# Mutating a minibinder against a molybdopterin-binding domain protein

A surface that mixes charged, polar and hydrophobic groups poses a double problem: a partner must cover the nonpolar atoms while compensating the polar ones for the water they lose. The site considered here is such a surface, formed by strands, helices and loops of an oxidoreductase molybdopterin binding domain-containing protein from Pseudonocardiaceae.

Target sequence: MSSFAGIPTQRTPLSEDQVLVTGDINHEWVFRTSHLDAHARDPVNVQYRTTRVREVHQVQGVPLHDVLGRVGLRTSEGSKMDELSFVVVASSTDGYRVLLSWAEVDPEFGACSALLATRYNGRLLTRPTLVTPRDGRASRYVRDVARLEITRFGVGRS

Starting minibinder, 94 residues: SERYRAFLSALADGLDELGIDDPFTQQDVAIGGDVERMSPSDRRSLARVYRSIGAQYMEPVREAMERVAEALEAGATREAVRRAVEELNRLLAR

Here is the predicted structure of the unmutated complex.
């Protein structure tokens, strides 16, 4: 935690229903899950296999590419297709995290159909769940997402 | 920066209180987007949000918040408001 002399009180943390969008982007952003829900698309069914059974759930949410559509990646000047060097890190409040490449989120490329679900089996979520409907397993589902970090990965970073 | 992120959270809360709760509209506001579509009343209310947040900061951030509020109230052009917001965001990112 950083402290700054120009702030007379302690910083206010994010509310329990807020999500931070941050990273190597021009336009960081904070939103509430319940307000994002106003943009949720029609429900879709998702299926995945657990160790014991195949589960089917109804989810509603906003496509991840729409949520991230205006962040403005901080690409390198002169570098062709530099956006392909970016990853999206979705982090849960409990520390679980999943990486998606920018390209697989971008409908001009992989179009993985990832959603930020605001409703799961009809119930409004306090924080969204990252849902990957095309996966056969739920391992990339991230509950209680508090942070979406878009990071330029590659030369000069790792 | 954590300071900028704390500001974004406070701004979102202030916008919620004004009834400006669409998250994409809030995103536009935070980057100094097209404010010419806001009514004079909405601009005055937004100016009050910036001043209320700014009261929790010291210079030069407090003054930068005041410059945004003044531009909003004066009905300044989109570009003038955007420049004021960009300067504020630059200071918050330090």
């Amino acid at each position: 935690m950083s402290s700054f002399a120009g702030i007379p009180t302690q910083r206010t943390p994010l509310s329990e229903d807020q999500v931070l969008v941050t990273g190597d982007i021009n336009h960081e952003w904070v939103f509430r899950t319940s307000h994002l829900d106003a943009h949720a698309r029609d429900p879709v069914n998702v299926q995945y296999r657990t160790t014991r059974v195949r589960e089917v759930h109804q989810v509603q949410g906003v496509p991840l590419h729409d949520v991230l559509g205006r962040v403005g990646l901080r690409t390198s000047e002169g570098s062709k297709m530099d956006e392909l060097s970016f990853v999206v890190v979705a982090s849960s409040t409990d520390g679980y995290r999943v990486l998606l490449s920018w390209a697989e989120v971008d409908p001009e490329f992989g179009a993985c159909s990832a959603l930020l679900a605001t409703r799961y089996n009809g119930r409004l979520l306090t924080r969204p769940t990252l849902v990957t409907p095309r996966d056969g397993r739920a391992s990339r589902y991230v509950r209680d997402v508090a942070r979406l970090e878009i990071t330029r990965f590659g030369v000069g970073r790792s | 920066s954590e300071r900028y992120r704390a500001f974004l959270s406070a701004l979102a809360d202030g916008l919620d209180e004004l009834g400006i709760d669409d998250p994409f509209t809030q995103q536009d506001v935070a980057i100094g987007g097209d404010v010419e579509r806001m009514s004079p009343s909405d601009r005055r209310s937004l100016a009050r949000v910036y001043r209320s947040i700014g009261a929790q900061y010291m210079e030069p951030v407090r003054e930068a918040m005041e410059r945004v509020a003044e531009a909003l109230e004066a009905g300044a052009t989109r570009e003038a408001v955007r420049r004021a917001v960009e300067e504020l965001n630059r200071l918050l990112a330090r």

All structures and mutational effects described here are computed predictions, not measurements.

## Round 1: Q27F

All told, the Q27F variant is predicted to bind more strongly than the starting design. Glutamine, on binder helix 2, rests against target W29, whereas phenylalanine also reaches target H27, R70 and V71. The ring probably covers this partly aromatic patch better than a polar amide can. This variant becomes the current lead.

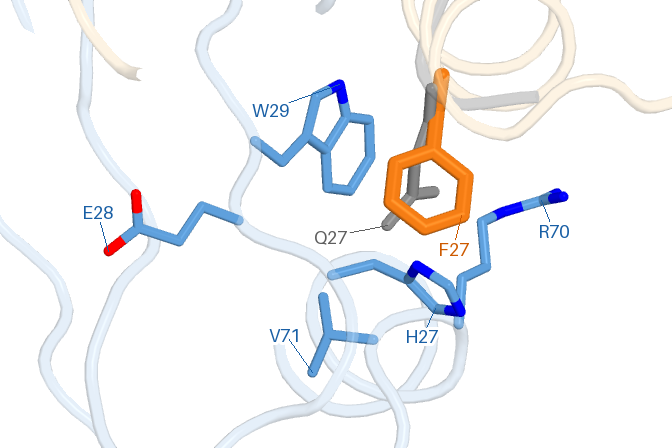
Q27F, with the old side chain gray, the new one orange, and target H27, W29, R70 and V71 blue. Here and below, any dashes link polar atoms that lie close in one sampled model; the text goes by what most predictions agree on, which may be fewer bonds.

## Round 2: F27V and Q56T

The F27V/Q56T variant should bind far less tightly than the current lead, and it cannot be placed reliably on the target. Binder Q56 has no lasting target contact in the lead, so shrinking the ring to valine is the likelier cause, although neither mutation is tested alone.

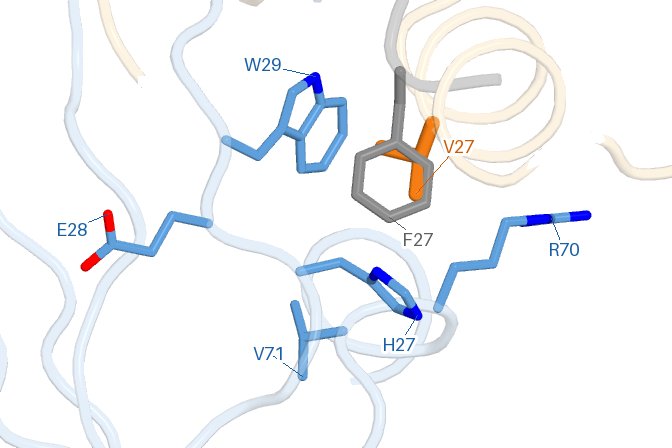
F27V beside target H27, W29, R70 and V71.

## Round 3: Y4R and S9V

The computed reading of Y4R with S9V is a probable gain in affinity. On binder helix 1, arginine keeps tyrosine's contact with target E28 and adds a salt bridge to it. Valine trades serine's hydrogen bonds to target Q18 and the P13 backbone for packing against target V30. Charge pairing, nonpolar burial or both may contribute, and both mutations are carried forward.

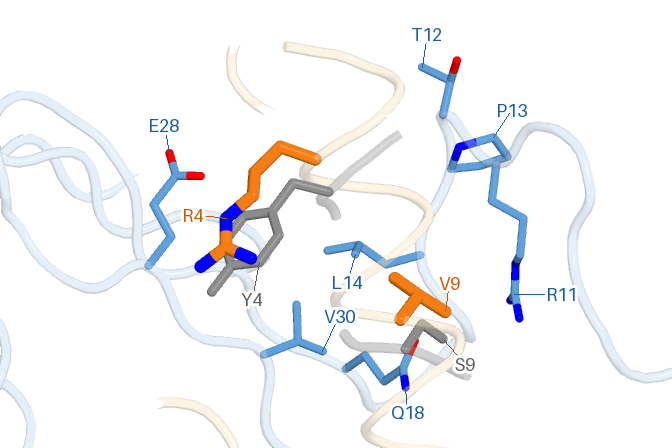
Y4R and S9V with target P13, Q18, E28 and V30.

## Round 4: D22P

For D22P, the prediction is a large regression from the current lead. Binder D22, in the loop before helix 2, hydrogen-bonds to target H39, while the variant has no dependable binding mode. Proline cannot reproduce that side-chain bond and may also distort the loop.

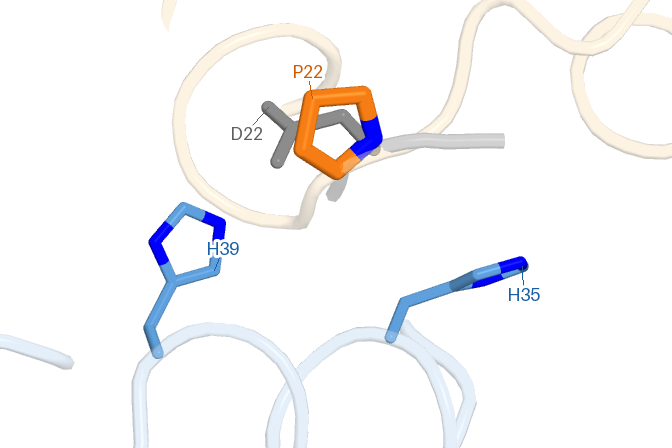
D22P near target H35 and H39.

## Round 5: E2Y and I31Q

With E2Y and I31Q in place, modelled binding is about the same as for the current lead. Binder E2 only grazes target R11 and T12, whereas tyrosine lies against R11. Glutamine retains isoleucine's contact with target H27 and adds a hydrogen bond. The new contacts bring no net benefit, and neither mutation is kept.

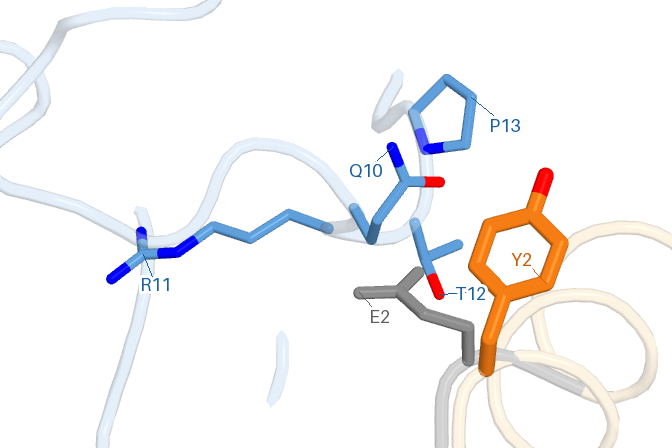
E2Y beside target Q10, R11, T12 and P13.

## Round 6: D16L and F27L

Variant D16L/F27L behaves in the prediction as a weaker binder than the current lead. Binder position 16 exchanges a salt bridge with target R32 for packing on target H35. Leucine at 27 still meets target W29 and R70 but loses H27 and V71. Either the missing charge or the reduced coverage could be responsible.

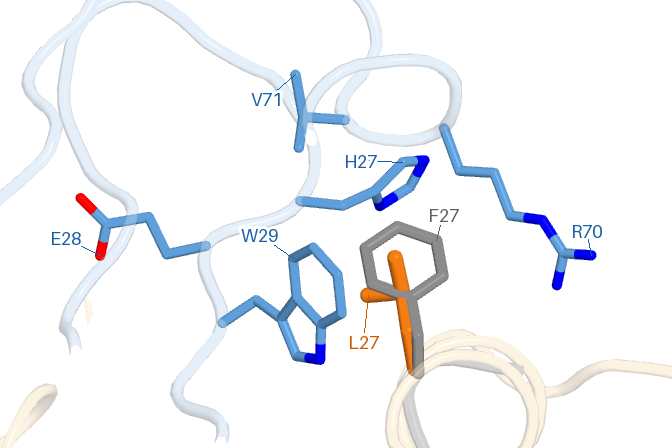
F27L among target H27, W29, R70 and V71.

## Round 7: E2D

Overall, the E2D variant is expected to bind no differently from the current lead. The shorter acid gives up marginal contacts with target R11 and T12, and binder D28 loses its salt bridge to target R70. These interactions appear dispensable, and the lead keeps E2.

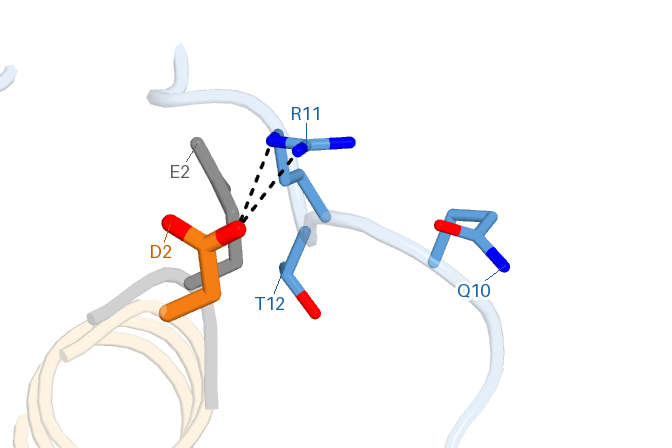
E2D near target Q10, R11 and T12.

## Round 8: P23N and F24Y

The P23N/F24Y variant is predicted to bind much less tightly than the current lead. At the start of binder helix 2, asparagine gains a hydrogen bond to target H39 but loses proline's backbone bond to target W29. Tyrosine keeps phenylalanine's contacts with target W29 and H39 while losing L36 and R70. Both mutations add polarity around target L36, where nonpolar groups probably fit better.

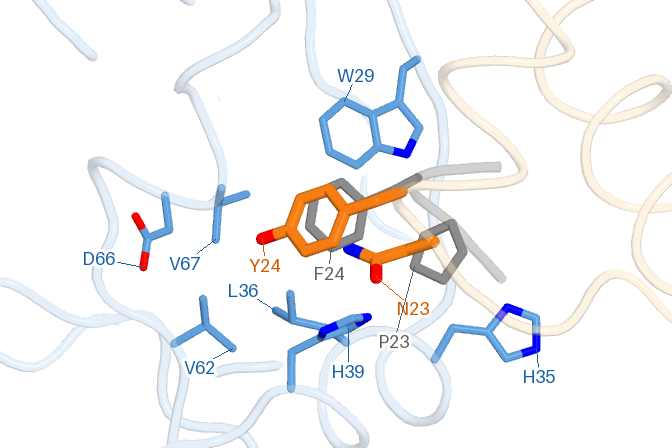
P23N and F24Y with target W29, H35, L36 and H39.

## Round 9: D22K and F24M

D22K with F24M reads as a large predicted loss in affinity, and no reliable complex emerges. Lysine reverses the charge of the group bonded to target H39, and methionine replaces the ring lying against target W29, L36, H39 and R70. Their effects cannot be separated, and the lead stands.

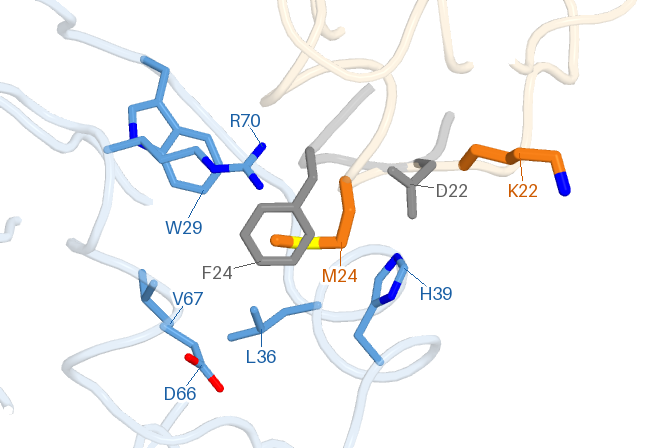
D22K and F24M near target W29, L36, H39 and R70.

## Round 10: V9K

The computed result for V9K is a steep regression from the current lead, with no well-defined placement on the target. Binder V9 sits against target V30. Lysine would bring a long, charged chain to this nonpolar contact, probably at a high cost in desolvation.

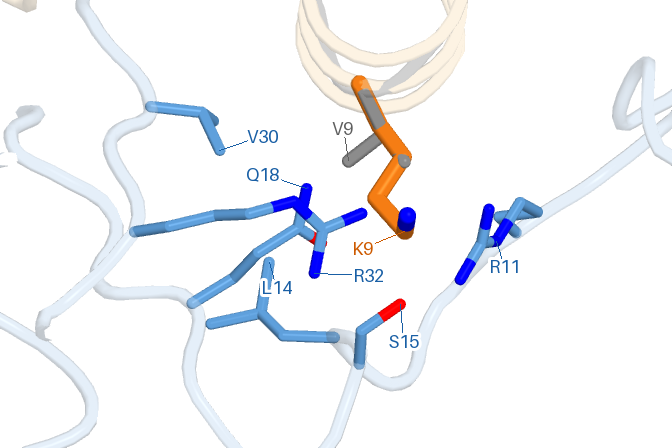
V9K laid onto the earlier design's pose, with target R11, Q18, V30 and R32.

## Round 11: A12G

With A12G in place, predicted binding is stronger than for the current lead. Alanine, on binder helix 1, just brushes target Q18 and V30, and glycine makes no persistent contact. Binder R4 and D28 lose their salt bridges to target E28 and R70, and binder D13 loses its hydrogen bond to target Q18. The contacts do not explain the gain, but A12G joins the lead.

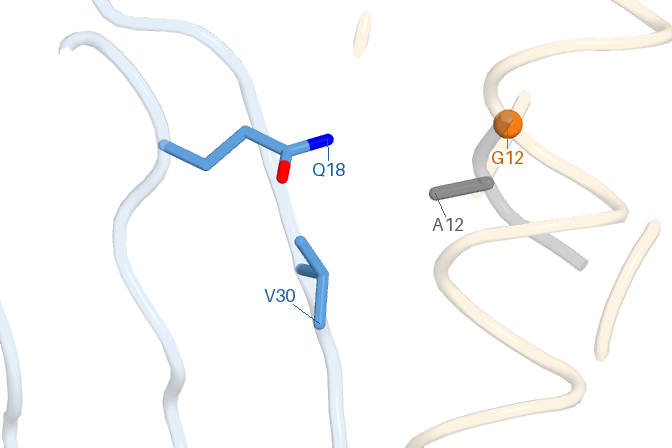
A12G beside target Q18 and V30.

## Round 12: R3E and P23L

Variant R3E/P23L is modelled as a poorer binder than the current lead. Binder position 3, previously without a stable partner, now touches target I7. Leucine adds packing against target W29 and F31, but proline's backbone hydrogen bond to W29 disappears, and binder F24 loses contact with target L36. The extra bulk may unseat helix 2, though R3E could also contribute.

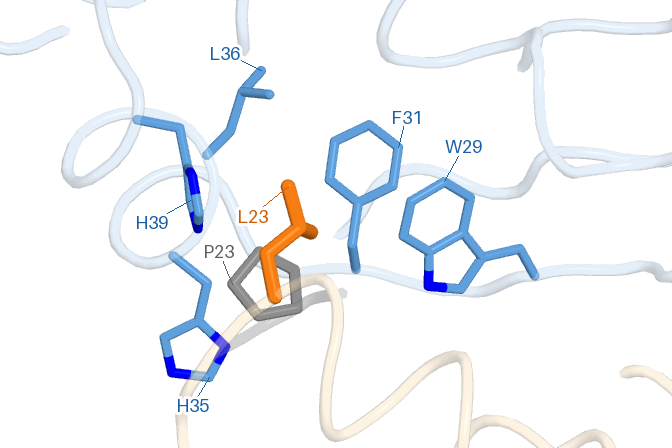
P23L among target W29, F31, H35, L36 and H39.

## Round 13: I31N

On balance, the I31N variant is computed to bind more weakly than the current lead. Asparagine keeps isoleucine's contact with target H27 and adds a hydrogen bond, but binder F27 loses target V71, and binder R5 loses target L20. Because glutamine is tolerated alongside E2Y, the shorter amide's geometry seems a likelier cause than polarity alone.

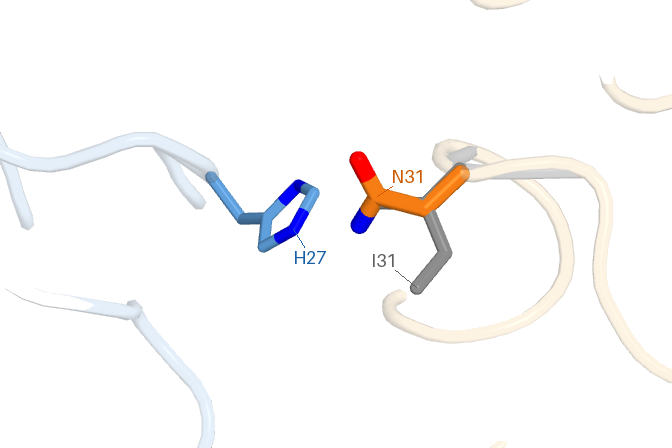
I31N next to target H27.

## Round 14: M58L

The M58L variant should bind about as well as the current lead, by prediction. Methionine, in a binder loop, has no stable target contact, whereas leucine meets target I7. That contact apparently adds little, and M58 stays.

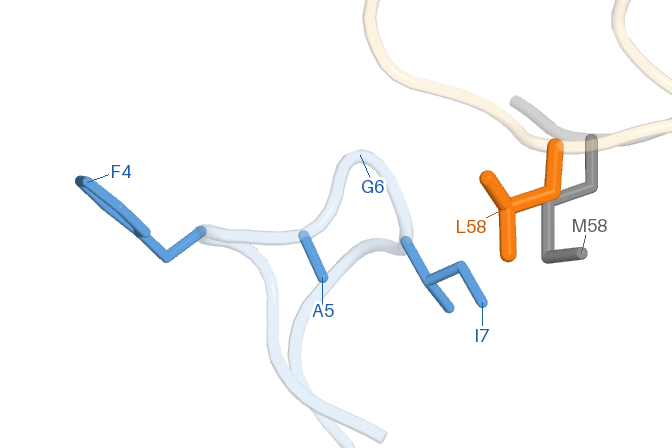
M58L near target F4, A5, G6 and I7.

## Round 15: D13W

The modelled verdict on D13W is a large loss in affinity relative to the current lead. Aspartate on binder helix 1 forms a salt bridge with target R32, which tryptophan only skims. The indole seems to offer too little packing to replace the charge pair, and the lead is unchanged.

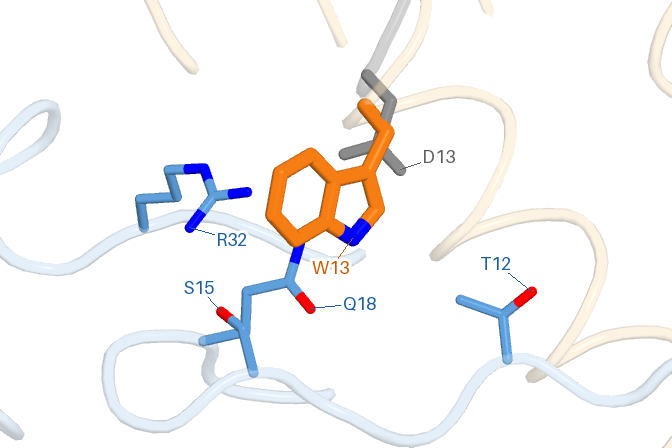
D13W with target T12, S15, Q18 and R32.

## The design with Y4R, S9V, A12G and Q27F

The best design of the series is the round 11 variant, predicted to bind far better than the start through a confidently modelled interface.

Final sequence: SERRRAFLVALGDGLDELGIDDPFTQFDVAIGGDVERMSPSDRRSLARVYRSIGAQYMEPVREAMERVAEALEAGATREAVRRAVEELNRLLAR

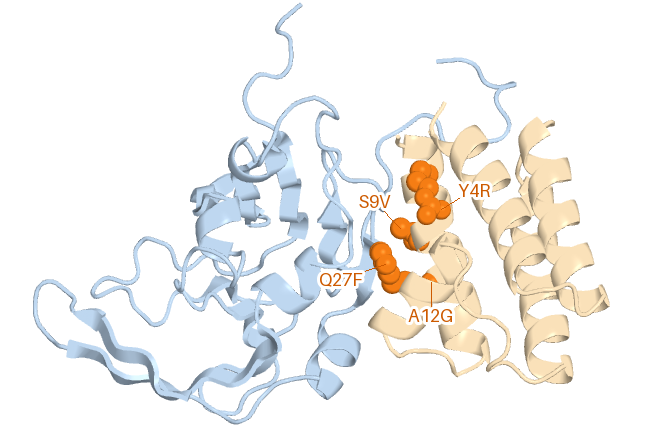
The final complex, with the target pale blue, the binder pale orange, and Y4R, S9V, A12G and Q27F as orange spheres.

## What this target wants from a binder

The predictions favor a largely nonpolar face on binder helix 2: P23 and F24 around target W29, L36 and H39, phenylalanine at 27 spanning target H27, W29, R70 and V71, and I31 against target H27. In the preceding binder loop, D21 and D22 hydrogen-bond to target H35 and H39.

On binder helix 1, they favor acids at 13 and probably 16 facing target R32, glycine at 12, and valine at 9 against target V30, whose benefit is seen only together with arginine at 4. Binder R5 and L8 engage target E28 but remain untested.

The predictions argue against lysine at binder position 9, tryptophan at 13, proline at 22 and asparagine at 31. Less directly, the paired mutations warn against replacing binder P23 or F24, or removing the ring at 27.